The target is an IclR family transcriptional regulator from Vibrio, possibly a single domain of the protein. The site combines a strand, a loop and a helical stretch near its C-terminal end.

Target sequence: MRSQVGDRLPLAATGVGKALMLDMPKMEWQRLISNQTILDVEQMMNRMDQYAKGGYSFDLEDNDDLVRCVAVPIRNKNGNIIAAISVTSIKDYMDDQRMKELIPIIQSYSEEISKQLN

Starting antibody Fv: VH: EVQLVESGGDLVKPGGSLKLSCAASGFTFRIAIMSWVRQTPDKRLEWVATIYPRSLVIYYPDTVKGRFTISRDNAKNTLYLQMSSLKSEDTAMYYCTRSTFDIRRLSFIMEYWGQGTSVTVSS VL: NIMMTQSPSSLAVSAGEKVTMNCKSSQSLLNSGNGVNFLAWYQQKPGQSPKLLIYWASTRASGVPDRFTGSGSGTDFTLTISSVQTEDLAVYYCHQQYSWSSWTFGGGTKLEIK

In silico complex, binder last:
């Protein structure tokens, strides 16, 4: 467990947190990532670039050895990130292939949510 | 009410080509996981192709890979199956199907089937 | 590919009788993390397309009568019809979606009413 403010997990340590960060400047990514526990900062910065281009994020057991997560941002009518949605499962089921397959599925749900908000 | 209406089935010779269509209505087509499933004359059901929302993920069994192409037009709510190099074993009733994905259970549910369109490959 | 084997291939019963049919997969269909089995049952009446009866091994689809019960876990699954009606004349198929890249069906069980 890696709470930062109150009982929340560190923003850059979770799939949901990384999805909320996608539109931030790279300097903010650097700042938030540099205070994480054992993650390689350069590797995570490279992942954030891929995530921002793709509109998703992964939790590859960064916070829990048994758990993986795929997350995507929810955007309002102005294109601003206001929330994120995610799916989580044990790594034995959530293999690399399933994680990639989930991206377009969850993005489609995020788009439907955004339409309902507007 | 969900409706899936297939069309384009025909009698074709081996080596020929055929394009099937499926008109969909009564649901949000663009987020649906769409598939083709065929039923051969011996009543066996065989999955043929699946296409995800946004057409970025597509799967085929080895039996049709390289010969069949699934595609979708989300603006027209239409699913397609382009078949080429047809063989006699491709003779079947072809069904258009819709699956939803349950996020909490991480599960597909293939709930709705069209009435099918018949393809016969014979010399 | 996950092989799906159904038994028996056919059976005939009188209306009102209990029917049990089986489906076996070549590997587990269970996600042990959430307890879900990715197994569905379909009913296909003569001249009709398949209709979803059961999903997640034991959940009845909307509008499916209580006489249809799905059970089992892992590799062994059962569809039970507690009191067969004449309209239950159909072929019943099991189907797995555990593999997201290769979906397979059982060979079917044909139910006839005497």
């Amino acid at each position: 467990m890696r709470s930062q403010v109150g009982d929340r997990l560190p923003l850059a340590a979770t799939g949901v947190g990384k999805a909320l960060m996608l539109d931030m400047p790279k300097m903010e990514w650097q700042r938030l990532i540099s205070n994480q526990t054992i993650l390689d900062v350069e590797q995570m910065m490279n992942r954030m670039d891929q995530y921002a281009k793709g509109g998703y994020s992964f939790d590859l057991e960064d916070n829990d050895d048994l758990v993986r997560c795929v997350a995507v941002p929810i955007r309002n009518k102005n294109g601003n990130i206001i929330a994120a949605i995610s799916v989580t499962s044990i790594k034995d089921y959530m293999d690399d292939q399933r994680m990639k397959e989930l991206i377009p599925i969850i993005q489609s749900y995020s788009e439907e949510i955004s339409k309902q908000l507007n | 009410e969900v409706q899936l209406v297939e069309s384009g089935g025909d009698l074709v010779k081996p080596g020929g080509s055929l394009k099937l269509s499926c008109a969909a209505s009564g649901f949000t087509f663009r987020i649906a996981i769409m598939s083709w499933v065929r039923q051969t004359p011996d009543k066996r059901l065989e999955w043929v192709a699946t296409i995800y929302p946004r057409s970025l993920v597509i799967y085929y069994p080895d039996t049709v890979k390289g010969r069949f192409t699934i595609s979708r037009d989300n603006a027209k709510n239409t699913l397609y199956l382009q078949m080429s190099s047809l063989k006699s074993e491709d003779t079947a009733m072809y069904y258009c199907t819709r699956s939803t994905f349950d996020i909490r259970r991480l599960s597909f549910i293939m709930e709705y089937w069209g009435q099918g369109t018949s393809v016969t490959v014979s010399s | 590919n996950i092989m799906m084997t159904q038994s028996p291939s056919s059976l005939a019963v009188s209306a009102g009788e209990k029917v049990t049919m089986n489906c076996k997969s070549s590997q587990s269909l269970l996600n042990s993390g959430n307890g879900v089995n990715f197994l569905a049952w379909y009913q296909q009446k003569p001249g009709q397309s398949p209709k979803l009866l059961i999903y997640w091994a034991s959940t009845r689809a909307s509008g499916v009568p209580d006489r249809f019960t799905g059970s089992g876990s892992g590799t062994d699954f059962t569809l039970t019809i507690s009191s067969v009606q004449t309209e239950d004349l159909a072929v019943y198929y099991c189907h797995q979606q555990y593999s997201w890249s290769s979906w397979t069906f059982g060979g079917g069980t044909k139910l006839e009413i005497k």

Heavy and light chain residues carry the prefixes H: and L:, and target residues carry none. Numbering runs sequentially along each chain, following no antibody scheme. All structures and binding effects here are computed, not measured, and may be mistaken.

## Trial 1: H:31 and L:98

The swaps are I to P at position H:31 and Y to F at position L:98. H:I31 rests on S108 and E112, while L:Y98 lies against Y93 and hydrogen-bonds to R98 through the backbone. In the prediction, the pair seems not to matter for binding, so the starting design remains the running best.

H:P31 keeps only E112, and H:R30 loses its salt bridge to that residue. L:F98 preserves the old contacts, which suggests the hydroxyl is dispensable.

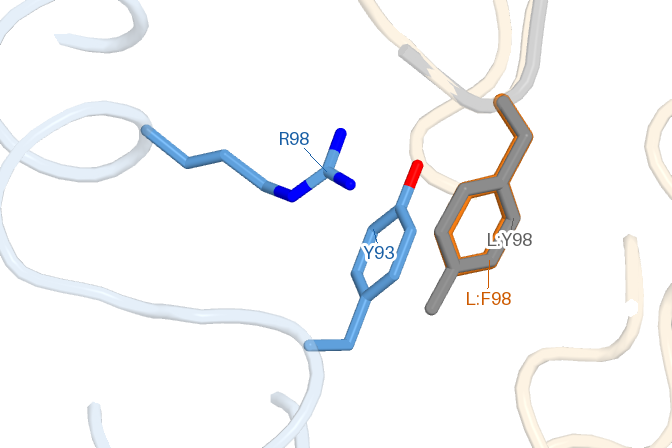
Y to F at position L:98 beside Y93 and R98, with the old side chain gray, the new one orange and target residues blue. Only one of the repeated predictions is pictured each time, with dashes for its possible hydrogen bonds; only those that persist from model to model count as bonds in the text.

## Trial 2: H:30

The swap is R to S at position H:30, where arginine forms salt bridges with E111 and E112 but sits near the positive K115. With serine, the complex is predicted to hold much as before, and the running best stands.

H:S30 makes no lasting contact, while H:L56 reaches P104. Repulsion from K115 may have offset part of the arginine's attraction.

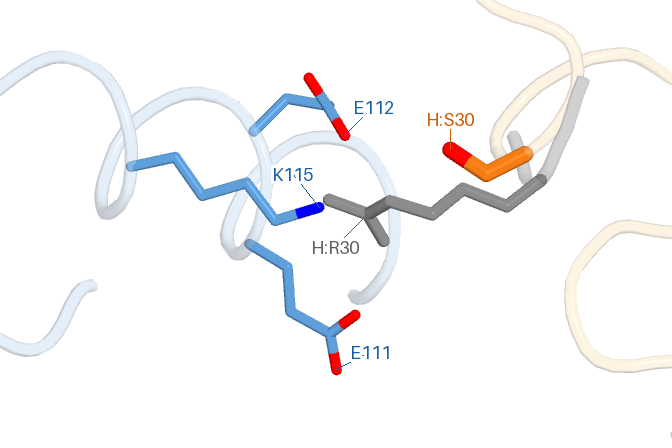
R to S at position H:30, with E111, E112 and K115.

## Trial 3: H:57, H:103 and L:38

The swaps are V to I at position H:57, I to F at position H:103 and F to Y at position L:38. H:V57 grazes E101 and P104, H:I103 meets V87 and Y109, and L:F38 touches Y93. Placed in the running best, they shift predicted binding favorably, and all are carried forward.

H:I57 now packs against E101 and P104, H:F103 adds I105 and I106, and L:Y38 stays on Y93. Fuller coverage of the hydrophobic surface between strand and helix is a plausible cause, though no swap can be credited alone.

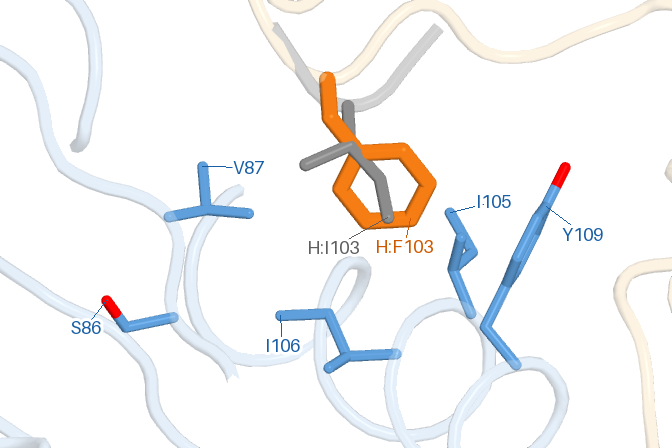
I to F at position H:103, with S86, V87, I105, I106 and Y109.

## Trial 4: H:59, H:103 and L:98

The swaps are Y to W at position H:59, F to S at position H:103 and Y to R at position L:98. H:Y59 hydrogen-bonds to Q97 and E101, H:F103 covers V87, I105, I106 and Y109, and L:Y98 contacts Y93 and R98. The set seems to hurt modelled binding and is dropped.

H:W59 touches its partners without hydrogen bonds, and H:S103 only brushes M1 and V87. L:R98 gains a salt bridge with D92 but lies near the target's own R98. Lost burial, lost bonds and repulsion could all contribute.

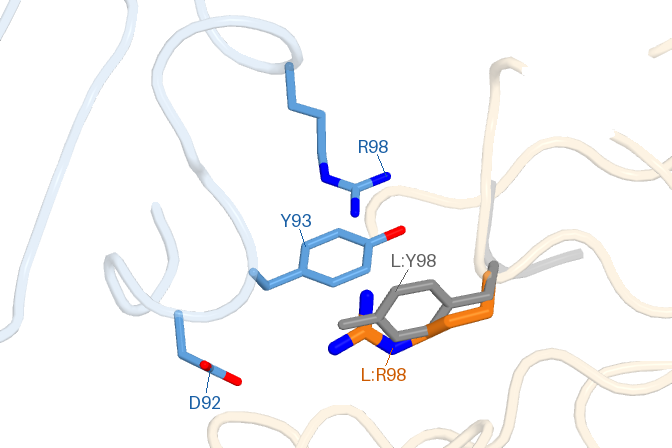
Y to R at position L:98, with the target's D92, Y93 and R98.

## Trial 5: H:54, H:103 and H:106

The swaps are R to T at position H:54, F to W at position H:103 and L to H at position H:106. H:R54 bonds to Q107 and E111, H:F103 occupies its hydrophobic patch, and H:L106 lies along V87, S89 and Y93. Owing to these swaps, the complex is predicted to weaken, and none is kept.

H:T54 trades its polar bonds for contact with P104, and H:W103 loses I105 despite its size. H:H106 retains V87 and a backbone bond to Y93 but packs less widely. Poorer fit to the nonpolar surface may be responsible.

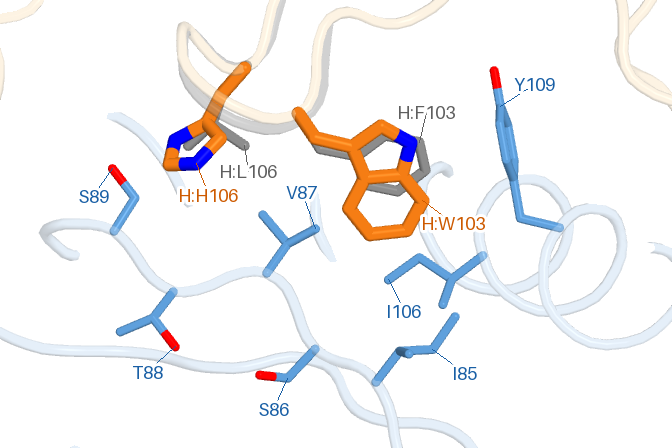
L to H at position H:106 and F to W at position H:103, with I85 through S89, I106 and Y109.

## Trial 6: L:31 and L:100

The swaps are N to L at position L:31 and W to G at position L:100. L:N31 touches Y93, while L:W100 hydrogen-bonds to Y93 and nestles among Y93, R98, E101 and L102. In the running best, they shift predicted binding sharply for the worse and are discarded.

L:L31 still meets Y93, but L:G100 scarcely reaches E101, and L:Y98 slips off Y93. Removing the broad indole ring is the likelier cause, although it is not tested alone.

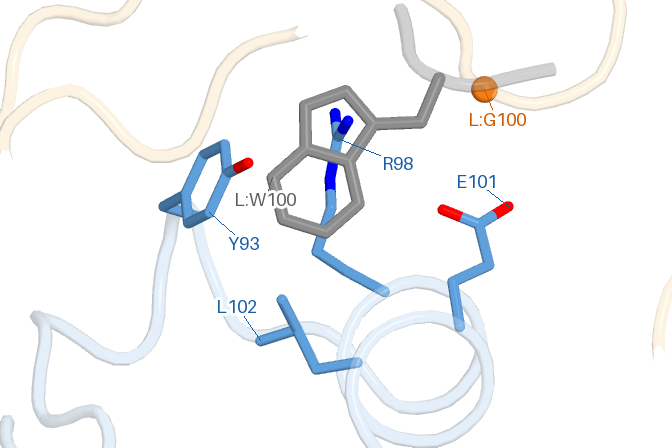
W to G at position L:100, with Y93, R98, E101 and L102.

## Trial 7: H:52

The swap is Y to F at position H:52, whose ring rests on E101 and I105. It seems to help binding in the model and enters the running best.

H:F52 touches the same residues. L:W100 exchanges Y93 for I105, and H:P53 leaves S108. Shedding a hydroxyl with no target partner might ease burial, but the contacts do not clearly explain the gain.

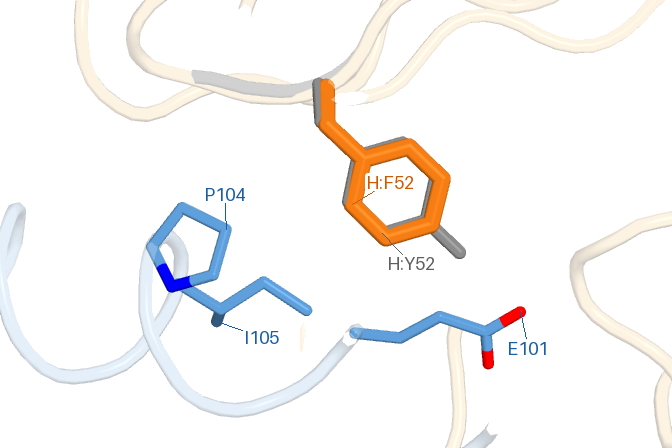
Y to F at position H:52, with E101, P104 and I105.

## Trial 8: H:31, H:101 and L:100

The swaps are I to N at position H:31, F to L at position H:101 and W to R at position L:100. H:I31 contacts S108, Y109 and E112, H:F101 covers L102 and I105, and L:W100 spans R98, E101, L102 and I105. With these swaps, the predicted complex weakens greatly, and the running best is unchanged.

The model finds no reliable binding arrangement, so new contacts cannot be assigned. Losing aromatic rings over L102 and I105 may be costly, as may bringing a positive charge toward R98.

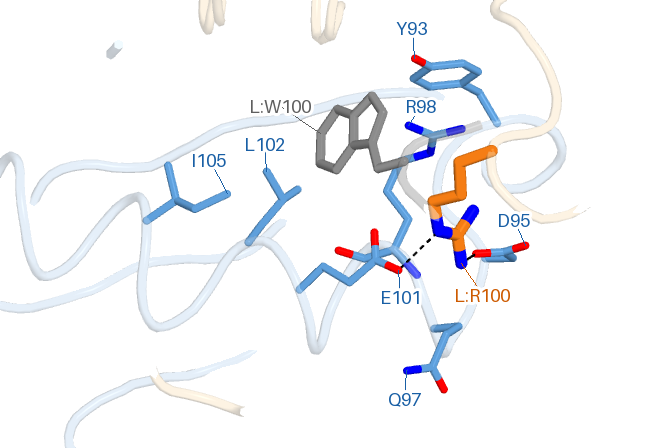
W to R at position L:100, with Y93, D95, Q97, R98, E101, L102 and I105.

## Trial 9: H:106 and H:108

The swaps are L to V at position H:106 and F to L at position H:108. H:L106 now touches V87 and makes a backbone bond to Y93, while H:F108 rests on I105. Placed in the running best, the pair moves predicted binding favorably and is retained.

H:V106 keeps the bond and packs against Y93 and L102, whereas H:L108 has no persistent contact. H:F101 gains V87 and Y109, and H:P53 returns to S108, though L:W100 leaves I105. Smaller side chains may let the loop seat its remaining rings better.

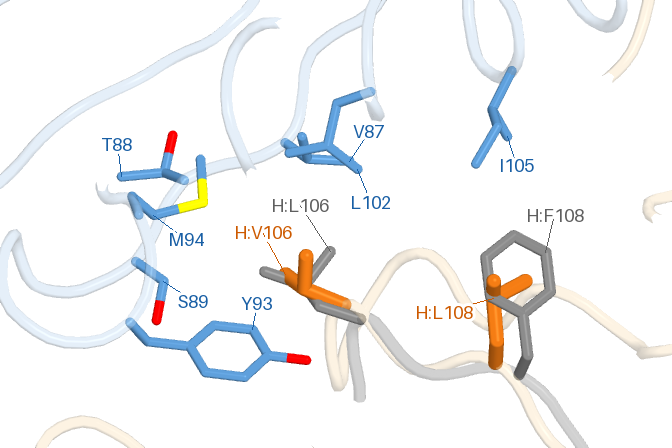
L to V at position H:106 and F to L at position H:108, with V87, T88, S89, Y93, M94, L102 and I105.

## Trial 10: H:57

The swap is I to F at position H:57, where isoleucine lies on E101 and P104. It appears to make no difference to predicted binding and is not adopted.

H:F57 extends to K100, and L:W100 regains I105. Isoleucine probably already covers the useful surface here.

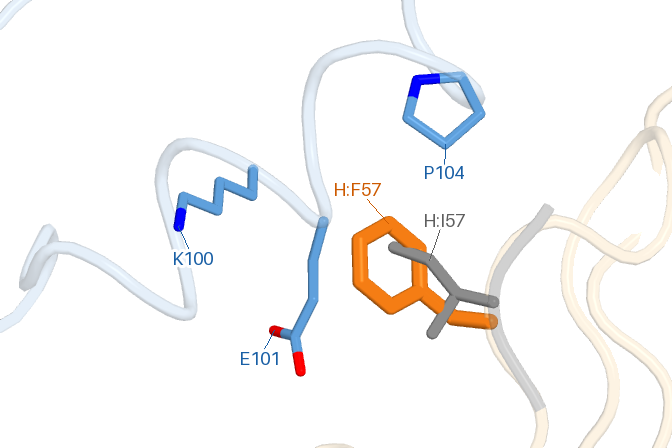
I to F at position H:57, with K100, E101 and P104.

## Trial 11: H:33 and L:99

The swaps are I to L at position H:33 and S to K at position L:99. H:I33 packs against I105, and L:S99 skims R98. The modelled complex stays about as strong, so the running best stands.

H:L33 only grazes I105, and L:K99 finds no steady partner. H:L108 moves onto I105, perhaps compensating.

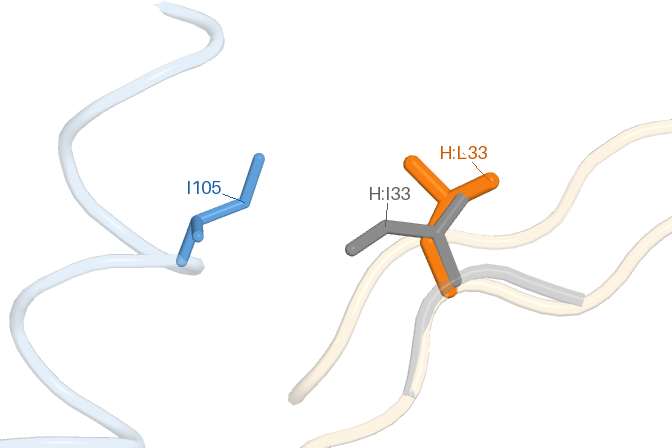
I to L at position H:33, with I105.

## Trial 12: H:57 and H:59

The swaps are I to Y at position H:57 and Y to N at position H:59. H:I57 contacts E101 and P104, while H:Y59 packs on E101 and hydrogen-bonds to it and Q97. In the running best, they leave predicted binding roughly where it was and are set aside.

H:Y57 meets K100 and P104. H:N59 keeps the bond to E101, but both it and L:S101 lack their predecessors' hold on Q97, suggesting that Q97 is a secondary partner.

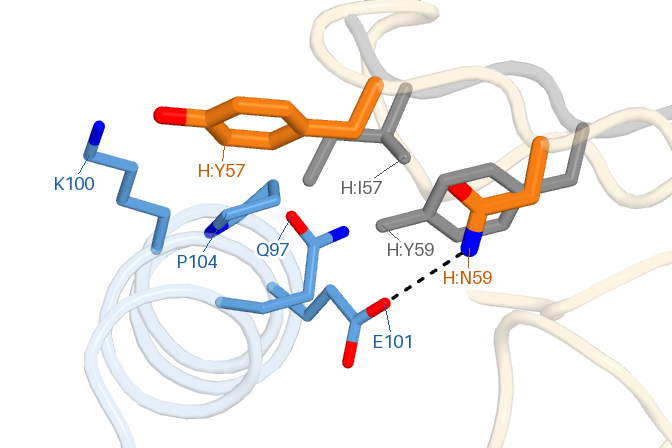
I to Y at position H:57 and Y to N at position H:59, with Q97, K100, E101 and P104.

## Trial 13: H:52 and H:54

The swaps are F to Y at position H:52 and R to K at position H:54. H:F52 rests on E101 and I105, while H:R54 hydrogen-bonds to Q107 and forms a salt bridge with E111. The pair seems not to affect computed binding, and neither is kept.

H:Y52 has the same contacts, and H:K54 retains only the salt bridge. Since tyrosine returns without evident cost, phenylalanine's earlier advantage may depend on its surroundings.

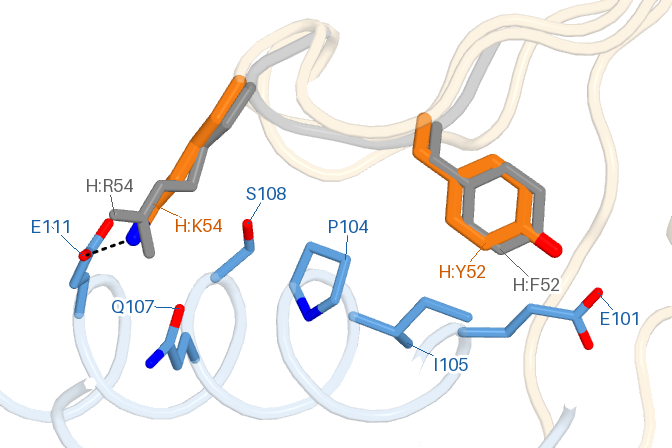
F to Y at position H:52 and R to K at position H:54, with E101, P104, I105, Q107, S108 and E111.

## Trial 14: H:33, H:54 and L:33

The swaps are I to S at position H:33, R to I at position H:54 and G to N at position L:33. H:I33 contacts I105, H:R54 bonds to Q107 and E111, and L:G33 hardly touches I90. With all three, the complex is expected to hold as before, and the running best stays.

H:S33 retreats from I105 as H:L108 arrives, and L:N33 takes over I90 from L:N31. H:I54 packs against P104 and Q107, so nonpolar contact may substitute for the salt bridge.

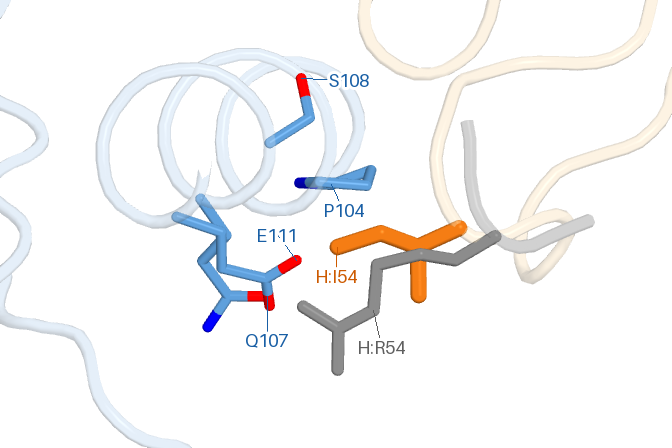
R to I at position H:54, with P104, Q107, S108 and E111.

## Trial 15: H:31

The swap is I to V at position H:31, which contacts S108, Y109 and E112. Placed in the running best, it leaves predicted binding about level and is not taken up.

H:V31 reaches the same residues, so the extra carbon of isoleucine probably adds little.

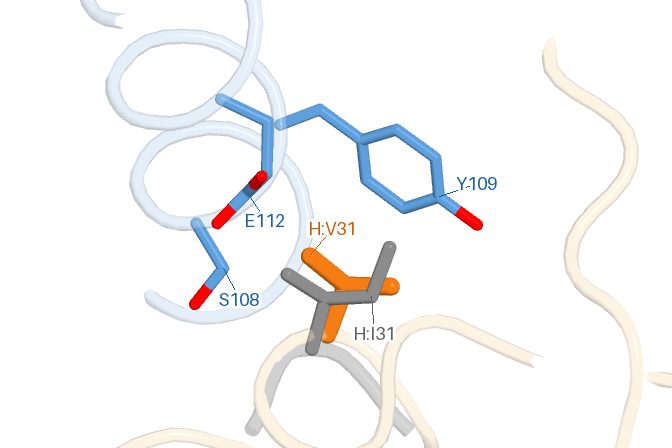
I to V at position H:31, with S108, Y109 and E112.

## The design and its site

The best design overall comes from trial 9 and is predicted to bind far better than the start, with a confidently modelled interface. It carries H:F52, H:I57, H:F103, H:V106, H:L108 and L:Y38.

Final sequence: VH: EVQLVESGGDLVKPGGSLKLSCAASGFTFRIAIMSWVRQTPDKRLEWVATIFPRSLIIYYPDTVKGRFTISRDNAKNTLYLQMSSLKSEDTAMYYCTRSTFDFRRVSLIMEYWGQGTSVTVSS VL: NIMMTQSPSSLAVSAGEKVTMNCKSSQSLLNSGNGVNYLAWYQQKPGQSPKLLIYWASTRASGVPDRFTGSGSGTDFTLTISSVQTEDLAVYYCHQQYSWSSWTFGGGTKLEIK

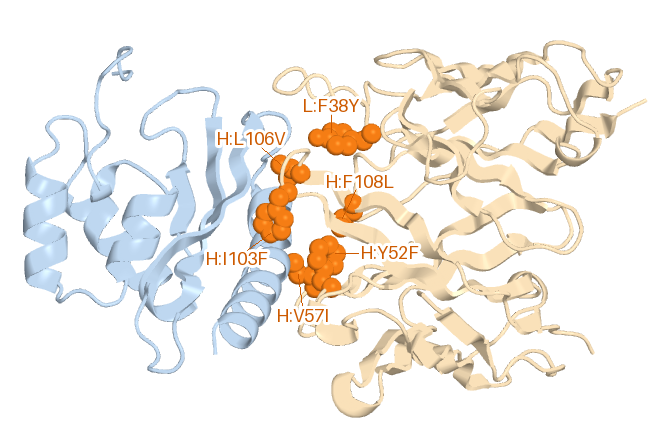
The whole final complex, with the target pale blue, the binder pale orange and side chains that differ from the start as orange spheres.

The predictions favor close coverage of the hydrophobic surface formed by V87, L102, I105, I106 and Y109. Phenylalanines at H:101 and H:103 supply it, alongside a compact H:V106 and H:L108. Tryptophan at L:100 covers R98, E101 and L102, while aromatic rings at L:38 and L:98 meet Y93. Along the helix, the models favor an aromatic H:52, isoleucine or a larger nonpolar group at H:57, and a side chain at H:59 that hydrogen-bonds to E101.

The outer positions H:30, H:31, H:33 and H:54 tolerate varied side chains, and salt bridges to E111 and E112 appear optional. Although the evidence comes from combined swaps, the predictions argue against serine or tryptophan at H:103, histidine at H:106, positive charge at L:98 and, most strongly, giving up the tryptophan at L:100.